Student: What surface of the target does the binder cover?

Tutor: A patch of helices, strands and loops, rich in tyrosines and basic side chains, on a PadR family transcriptional regulator from Mogibacterium. The structures and binding changes we discuss are computational predictions, not observations.

Student: The target sequence is: MKNDKLSGNTEMLVLNLLNEKDMYGYEIIATLRQRSENVFDLKTGTLYPLLHQLEKKKYLKAYEQEVGGKRRKYYSITALGRAFVKEKELQWKVYMKAVNQVIDGK

The starting antibody Fv is: VH: QVQLVQSGAEVKKPGSSVKVSCKTSGGTDTEYEINWVRQAPGQGPEWMGRVDPNDGDTNYAQKFQGRITITADKSTSTAYMELSSLTSEDTAIYYCAREDLGWGWGALDYWGQGTLVTVSS VL: QSVLTQPPSASGTPGQRVTISCSGSSSNIGDYYVNWYQHLPGTAPKLLMSSDDDRPSGVPARFSGSKSGTSASLAISGLRSEDEADYYCASAGDDDVGLVFGGGTKLTVL

Predicted complex (target, then binder):
């Protein structure tokens, strides 16, 4: 069983960015890297399979938009995806609280 | 116009290595990866691996792990594929191809002309 | 052996409609987009269709793509002599292979 909790957190982070605006795949990589100050450095070989899985789960959908004579494939979060993000953020907050209580010796 | 130009044909002995170059010109995009695909006589194309020229990150097909090295030199817009421990089964035409990261998912929008590598004993 | 299955040949006369099939599995075509490539011998291969049915800029409208389940199809309407070429389908896979290809279809224009 590989990084299921880490994988779920990656889904949450990607969908959270798309909750702000629609993005194409490489834009997601760049935004996540910049916003996390290089802590989260997703590679295309990780991101594109993840985007496929999220599309299959109906958490996002893709569309084409032409900008400056170049076609881009954009991703848009769905209502189901927004619900998933909200649930995952609550789970993450519960997990962080539990970890901090152990570290702090509550 | 984006163009990929590969190095010339090579004849190699079994056990040796080959290094094929692929120079990209005519475009201003920096959001792409270079893929390597080969086609042996009578066979369909076979994906070998890819490199992100911006940071050197690579992915290799499991079949070639341990014998393939793909690199990129961003300053010259040139990617390289090196295949070691050659056998006659490595005789093929080797292509480089550009994957546009705006599309993702392996759409190879521009291809090189191909490099014939012949491995003969 | 090629992971995706294509008929080795197809033919038609000018003006006809021709289809080329591409058969895969749930781990490739069923889960991932299909791309099509046209290869004229002596030239570099060319991206003909992307994302199952998207036609890249500069590709004539007489080319179209479709997908149903684990099968994809390339259709060429109004067949012309310059369409004589090899055609390959491709898709990503679930494993670490990256891309998988069909064996190719040689199209002859009679």
């Amino acid at each position: 069983m590989k990084n299921d909790k880490l994988s779920g957190n990656t889904e949450m982070l990607v969908l959270n960015l798309l909750n702000e605006k629609d993005m194409y795949g490489y834009e997601i990589i760049a935004t996540l890297r910049q916003r996390s100050e290089n802590v989260f450095d997703l590679k295309t070989g990780t991101l594109y399979p993840l985007l496929h899985q999220l599309e299959k789960k109906k958490y996002l959908k893709a569309y084409e938009q032409e900008v400056g004579g170049k076609r881009r494939k954009y991703y848009s979060i769905t209502a189901l995806g927004r619900a998933f993000v909200k649930e995952k953020e609550l789970q993450w907050k519960v997990y962080m609280k539990a970890v901090n209580q152990v570290i702090d010796g509550k | 116009q984006v163009q990929l130009v590969q190095s010339g044909a090579e004849v190699k002995k079994p056990g040796s290595s080959v290094k094929v170059s692929c120079k990209t010109s005519g475009g201003t995009d920096t959001e792409y990866e270079i893929n390597w695909v080969r086609q042996a006589p009578g066979q369909g194309p076979e994906w070998m691996g890819r490199v992100d020229p911006n940071d050197g990150d690579t992915n290799y097909a499991q079949k070639f792990q341990g014998r393939i090295t793909i690199t990129a030199d961003k300053s010259t817009s040139t990617a390289y594929m090196e295949l070691s421990s050659l056998t006659s089964e490595d005789t093929a035409i080797y292509y480089c191809a550009r994957e546009d990261l705006g599309w993702g998912w392996g759409a190879l929008d521009y291809w090189g002309q191909g490099t014939l590598v012949t491995v003969s004993s | 052996q090629s992971v995706l299955t294509q008929p080795p040949s197809a033919s038609g006369t000018p003006g006809q409609r021709v289809t080329i099939s591409c058969s895969g599995s749930s781990s490739n075509i069923g889960d991932y987009y299909v791309n099509w490539y046209q290869h004229l011998p002596g030239t570099a291969p060319k991206l003909l269709m992307s994302s199952d049915d998207d036609r890249p800029s500069g590709v004539p409208a007489r080319f179209s793509g479709s997908k149903s389940g684990t099968s994809a199809s390339l259709a060429i309407s109004g067949l012309r002599s310059e369409d004589e070429a090899d055609y390959y389908c491709a898709s990503a896979g679930d494993d670490d292979v990256g891309l998988v290809f069909g064996g190719g279809t040689k199209l002859t224009v009679l």

Tutor: Each chain is numbered sequentially. H: and L: mark the binder's heavy and light chains, and unprefixed residues are the target's. Each step is compared with the working design, our best so far.

Student: Classify the effect of H:Gly102 to Trp, in CDR-H3, on binding.

Tutor: Decreased, in the prediction. A bulky ring replaces flexible glycine, but neither version docks reliably, so contacts offer no explanation.

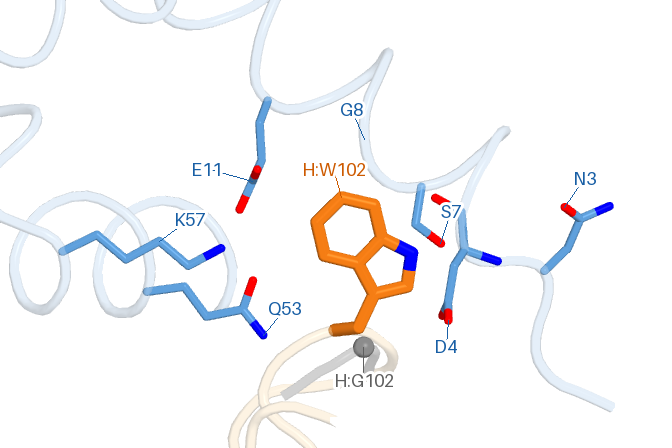
H:Gly102 to Trp near Asp4, Glu11 and Gln53, with the old side chain gray, the new orange and target residues blue. The close-ups each come from a single predicted structure, whose polar contacts are dashed; the discussion ignores those that don't recur across predictions.

Student: Does binding get worse or better with H:Glu31 to Tyr, in CDR-H1, plus H:Gly102 to Asn?

Tutor: Worse, by prediction. Placement stays uncertain, and neither mutation can be blamed individually.

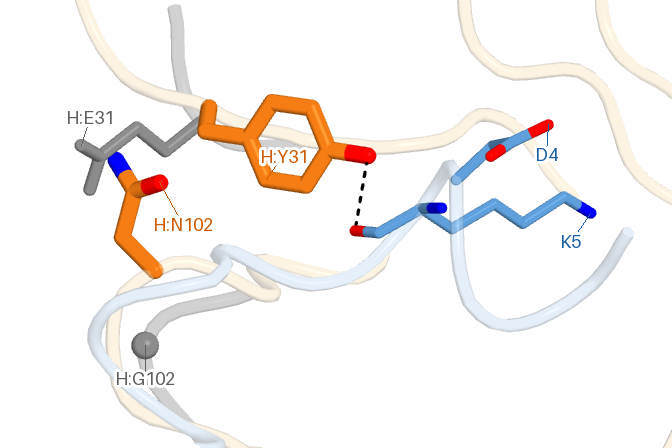
H:Glu31 to Tyr and H:Gly102 to Asn, with Asp4 and Lys5.

Student: Tell me if L:Asp31 to Ser with L:Tyr32 to Asp compromises binding.

Tutor: Yes, predicted binding is compromised. CDR-L1 loses a ring and its acid moves one position along, with no dependable contacts to interpret.

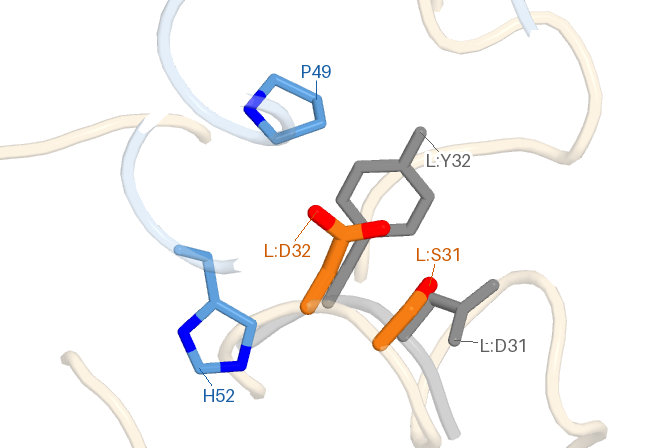
L:Asp31 to Ser and L:Tyr32 to Asp, with Pro49 and His52.

Student: Does H:Trp105 to Phe, in CDR-H3, weaken or strengthen the association?

Tutor: Weakens it, computationally. The smaller ring cannot donate a hydrogen bond, though without a settled pose the cause is unknown.

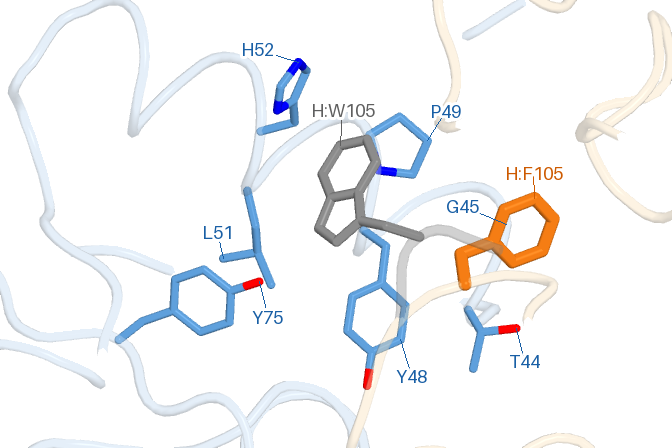
H:Trp105 to Phe, with Thr44, Tyr48 and Pro49.

Student: Characterise H:Asn54 to Ser, in CDR-H2, with L:Asp95 to Ser, in CDR-L3.

Tutor: Unfavourable: modelled binding suffers. Both side chains shrink and one loses its charge, but docking remains unresolved.

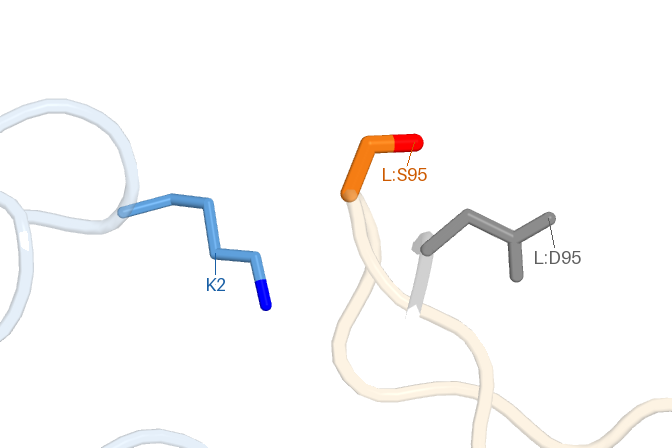
L:Asp95 to Ser, with Lys2.

Student: How would you classify L:Asp31 to Glu?

Tutor: Predicted binding is decreased, although the acid merely lengthens. No trustworthy pose shows why.

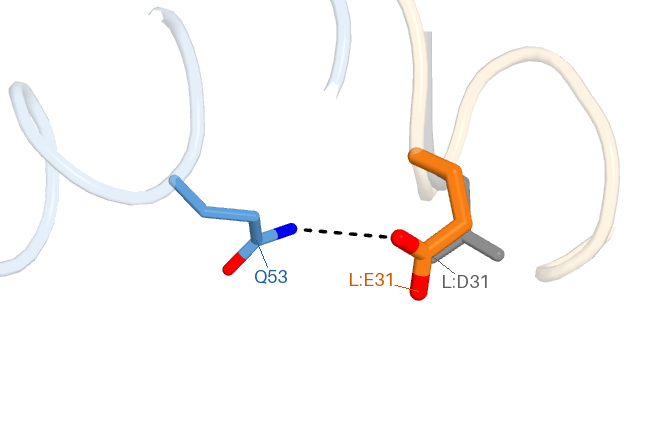
L:Asp31 to Glu, with Gln53.

Student: Worse or better with L:Asp31 to Lys plus L:Pro56 to Ala, in CDR-L2?

Tutor: Most likely worse, says the model. A charge reverses and a backbone constraint goes, with the binder's position still unclear.

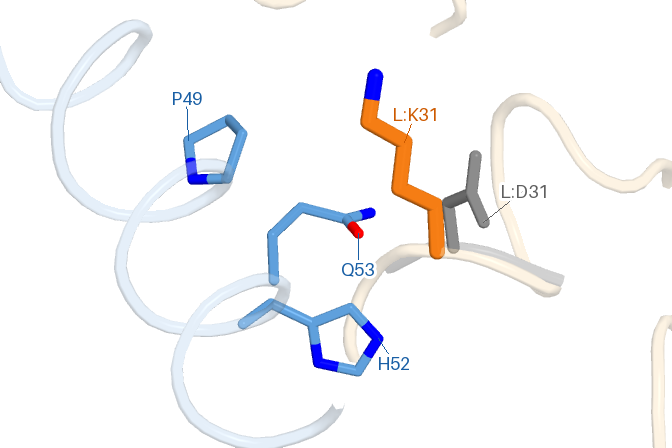
L:Asp31 to Lys, with Pro49, His52 and Gln53.

Student: Does H:Leu101 to Arg, in CDR-H3, compromise binding?

Tutor: Yes, in the prediction. A cation might suit this basic surface poorly, but no reliable contacts confirm that, and the starting design stands.

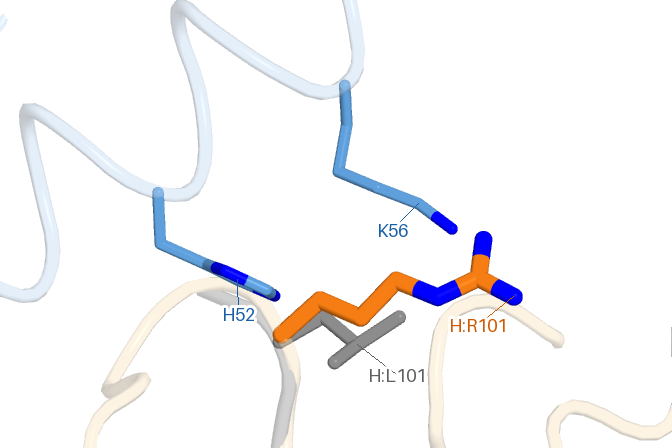
H:Leu101 to Arg, with His52 and Lys56.

Student: Does L:Ala92 to Ile, in CDR-L3, weaken or strengthen the association?

Tutor: Strengthens it, in the model, and this becomes the working design. The complex now has a credible pose, yet the isoleucine makes no lasting target contact. Its branched hydrophobic side chain may support the neighbouring loops.

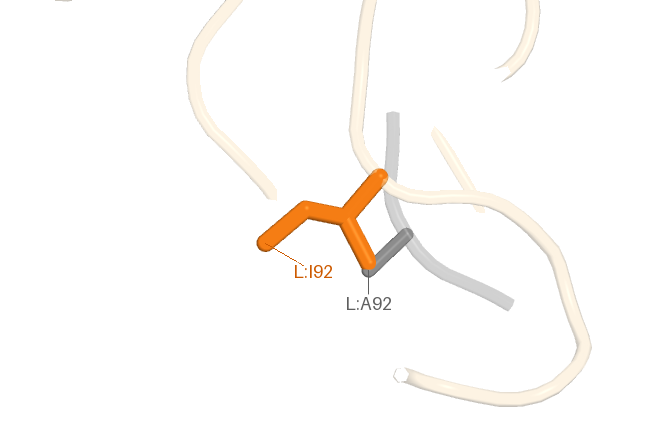
L:Ala92 to Ile, with no target residue close enough to draw.

Student: Characterise L:Asp54 to Lys, in CDR-L2, together with L:Asp95 to Ser.

Tutor: Unfavourable: predicted binding suffers. L:Asp54 forms a salt bridge with Arg71 but also sits near the like charge of Glu64, while L:Asp95 has no consistent partner. With both replaced, the pose becomes uncertain, and we cannot separate their effects.

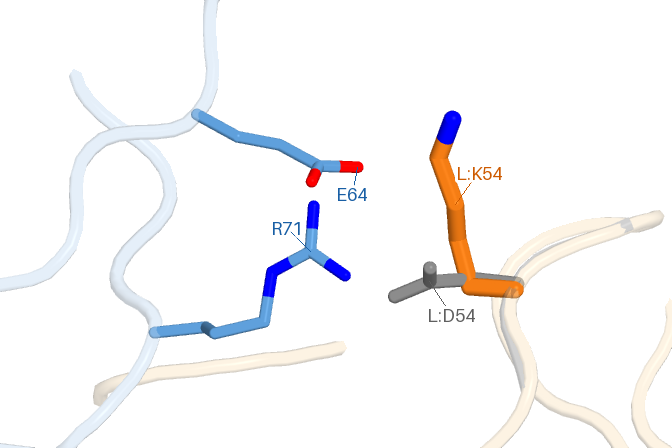
L:Asp54 to Lys, with Glu64 and Arg71.

Student: Classify H:Leu101 to Met with H:Gly104 to Ser, both in CDR-H3.

Tutor: Modelled binding is decreased. H:Leu101 nestles against Tyr26 and Tyr48, its backbone hydrogen bonding to Tyr48, which H:Gly104 just grazes. The variant loses the defined pose, perhaps because branched leucine fits those rings better, or because the loop needs glycine.

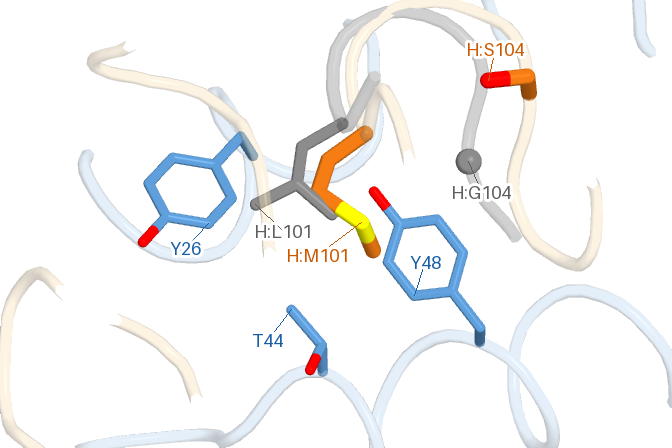
H:Leu101 to Met and H:Gly104 to Ser, with Tyr26, Thr44 and Tyr48.

Student: Is binding worse or better with H:Asp52 to Asn, in CDR-H2?

Tutor: Better, by prediction, so we keep it. The amide preserves the hydrogen bond to Tyr26, which apparently needs no charge here. Elsewhere, L:Asp54 no longer lies close to Glu64, and that relief from repulsion may contribute.

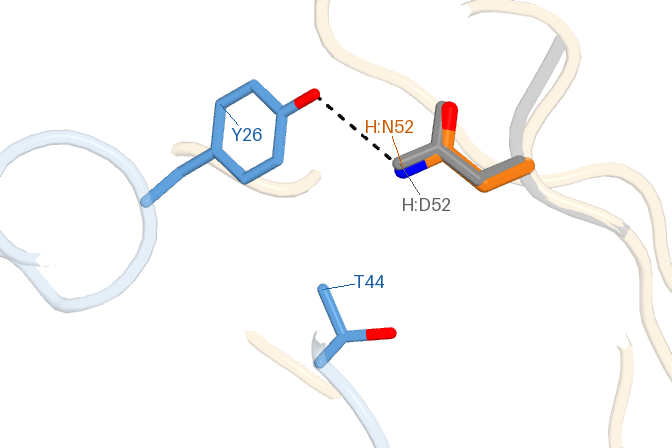
H:Asp52 to Asn, with Tyr26 and Thr44.

Student: Tell me if H:Ala107 to Ile, in CDR-H3, with L:Asp31 to Lys compromises binding.

Tutor: Yes, predicted binding is severely compromised. Neither residue at H:107 holds a target contact. L:Asp31 rests against His52 and pairs with Lys56; lysine stays against His52, adding a backbone hydrogen bond, but forfeits the salt bridge. L:Tyr33 also replaces H:Trp103 against Lys73, and L:Asp54 approaches Glu64 again.

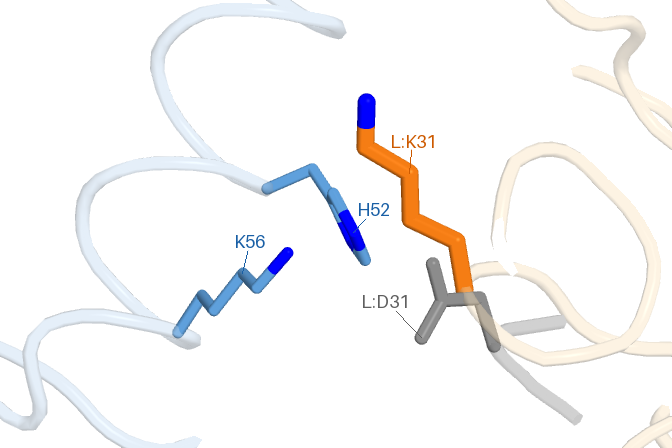
L:Asp31 to Lys, with His52 and Lys56.

Student: Does H:Asp29 to Ser, in CDR-H1, with L:Asp96 to Glu, in CDR-L3, weaken or strengthen the association?

Tutor: The model says it weakens it. Serine gives up a salt bridge with Lys70, while glutamate leans on Pro49, which aspartate only brushes. L:Tyr33 gains a hydrogen bond to Lys73, but H:Asn52 loses Tyr26, H:Leu101 loses its packing with Tyr48, and H:Trp105 loses Thr44. With L:Asp54 back near Glu64, the losses seem to outweigh the gains.

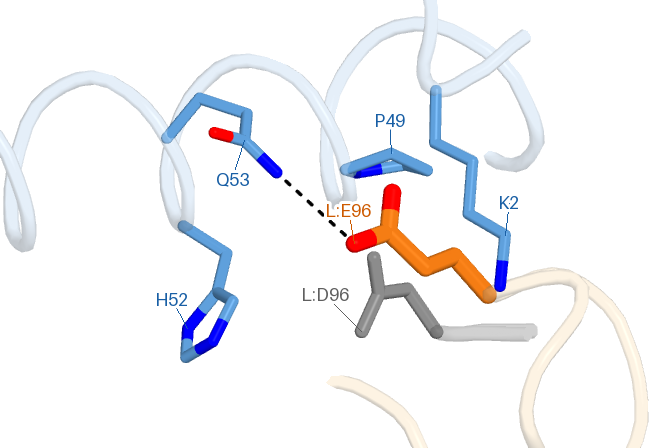
L:Asp96 to Glu, with Pro49, His52 and Gln53.

Student: Characterise L:Asp31 to Lys by itself.

Tutor: Strongly unfavourable in the prediction, so this mutation alone suffices for a large loss. The His52 packing and Lys56 salt bridge give way to a glancing contact between two lysines, and L:Asp54 nears Glu64. Since glutamate also fares worse earlier, I infer that both negative charge and short reach matter.

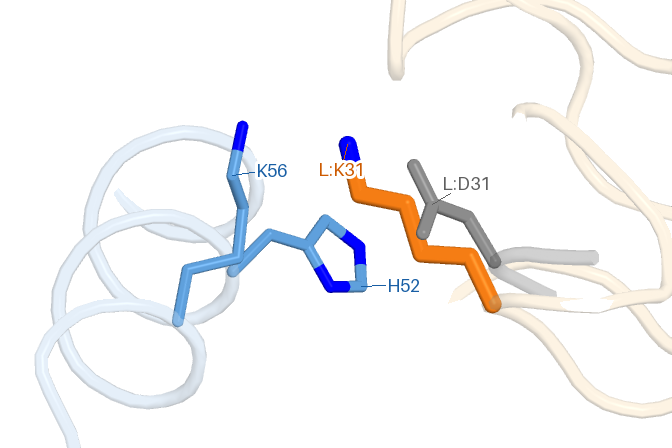
L:Asp31 to Lys alone, with His52 and Lys56.

Student: Classify H:Pro53 to Met, in CDR-H2, with L:Asp54 to Lys.

Tutor: Predicted binding is increased, and both join the working design. Neither residue at H:53 steadily touches the target. L:Lys54 surrenders the Arg71 salt bridge and only skims Arg71 and Glu64, while L:Ser50 gains a hydrogen bond to Arg71. H:Asn54 takes over from H:Asn52 in bonding to Tyr26, and H:Glu31 stops resting on Tyr24. Replacing proline may let CDR-H2 resettle. The same lysine appears in an earlier losing pair, so neither mutation earns sole credit.

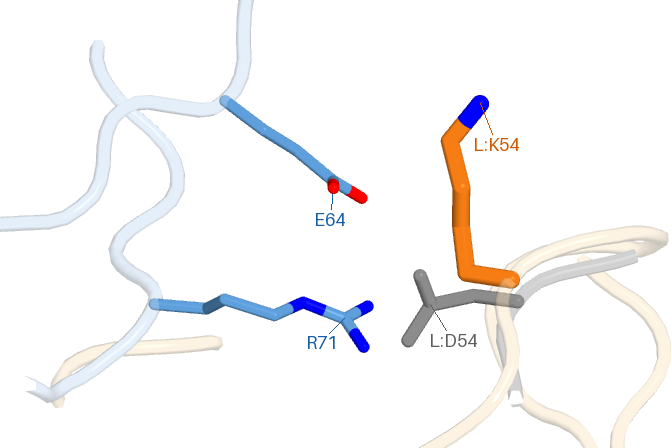
L:Asp54 to Lys, with Glu64 and Arg71.

Student: Worse or better with H:Asn54 to Asp plus H:Trp105 to His?

Tutor: Better, the model predicts, and both are kept. Aspartate retains the Tyr26 hydrogen bond and adds packing against that ring. Tryptophan covers Thr44, Gly45, Tyr48 and Pro49; histidine keeps Thr44 and Tyr48 and hydrogen bonds to Thr44, which the earlier phenylalanine's ring cannot do. H:Asp55 also gains a salt bridge with Arg33, and L:Asp31 a hydrogen bond to His52. These polar contacts plausibly help, though neither mutation is tried alone.

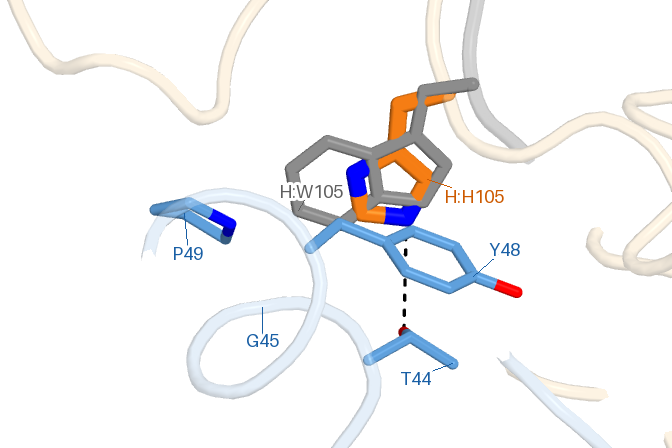
H:Trp105 to His, with Thr44, Gly45, Tyr48 and Pro49.

Student: Which design is best overall?

Tutor: This last one, predicted to bind far better than the start, with a confidently modelled interface. It carries L:Ala92 to Ile, L:Asp54 to Lys, H:Asp52 to Asn, H:Pro53 to Met, H:Asn54 to Asp and H:Trp105 to His.

Its sequence is: VH: QVQLVQSGAEVKKPGSSVKVSCKTSGGTDTEYEINWVRQAPGQGPEWMGRVNMDDGDTNYAQKFQGRITITADKSTSTAYMELSSLTSEDTAIYYCAREDLGWGHGALDYWGQGTLVTVSS VL: QSVLTQPPSASGTPGQRVTISCSGSSSNIGDYYVNWYQHLPGTAPKLLMSSDDKRPSGVPARFSGSKSGTSASLAISGLRSEDEADYYCASIGDDDVGLVFGGGTKLTVL

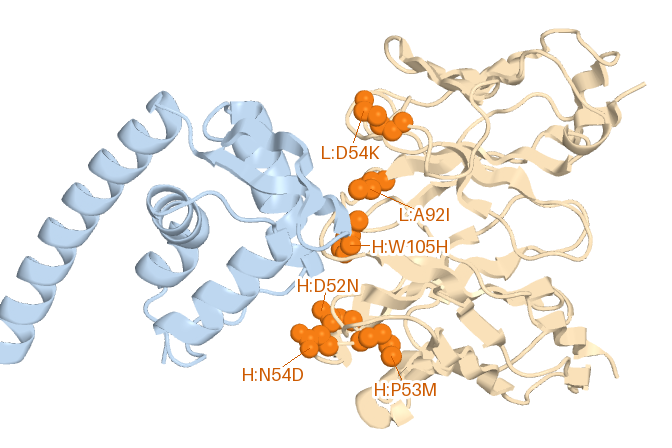
The final complex, target pale blue and binder pale orange, with side chains that differ from the start as orange spheres.

Student: So what does this target want from a binder?

Tutor: The predictions favour a snug CDR-H3 on the helices. Hydrophobic H:Leu101 lies against Tyr26, Thr44 and Tyr48, and the polar ring of H:His105 bonds to Thr44, as does H:Glu33. On the strands, H:Gly102 bonds backbone to backbone with Lys73, and aromatic H:Trp103 covers Glu64 and Arg71. Short polar side chains at H:52 and H:54 engage Tyr26, and H:Glu31 bonds to Tyr24.

They also favour acids facing the target's bases: L:Asp31 with Lys56, H:Asp29 with Lys70, and H:Asp55 with Arg33 and Lys43, despite nearby Asp41. Isoleucine at L:92 seems to help indirectly. They disfavour replacing H:Leu101 or H:Gly102, phenylalanine at H:105, probably an acid crowding Glu64, and above all a positive charge at L:31.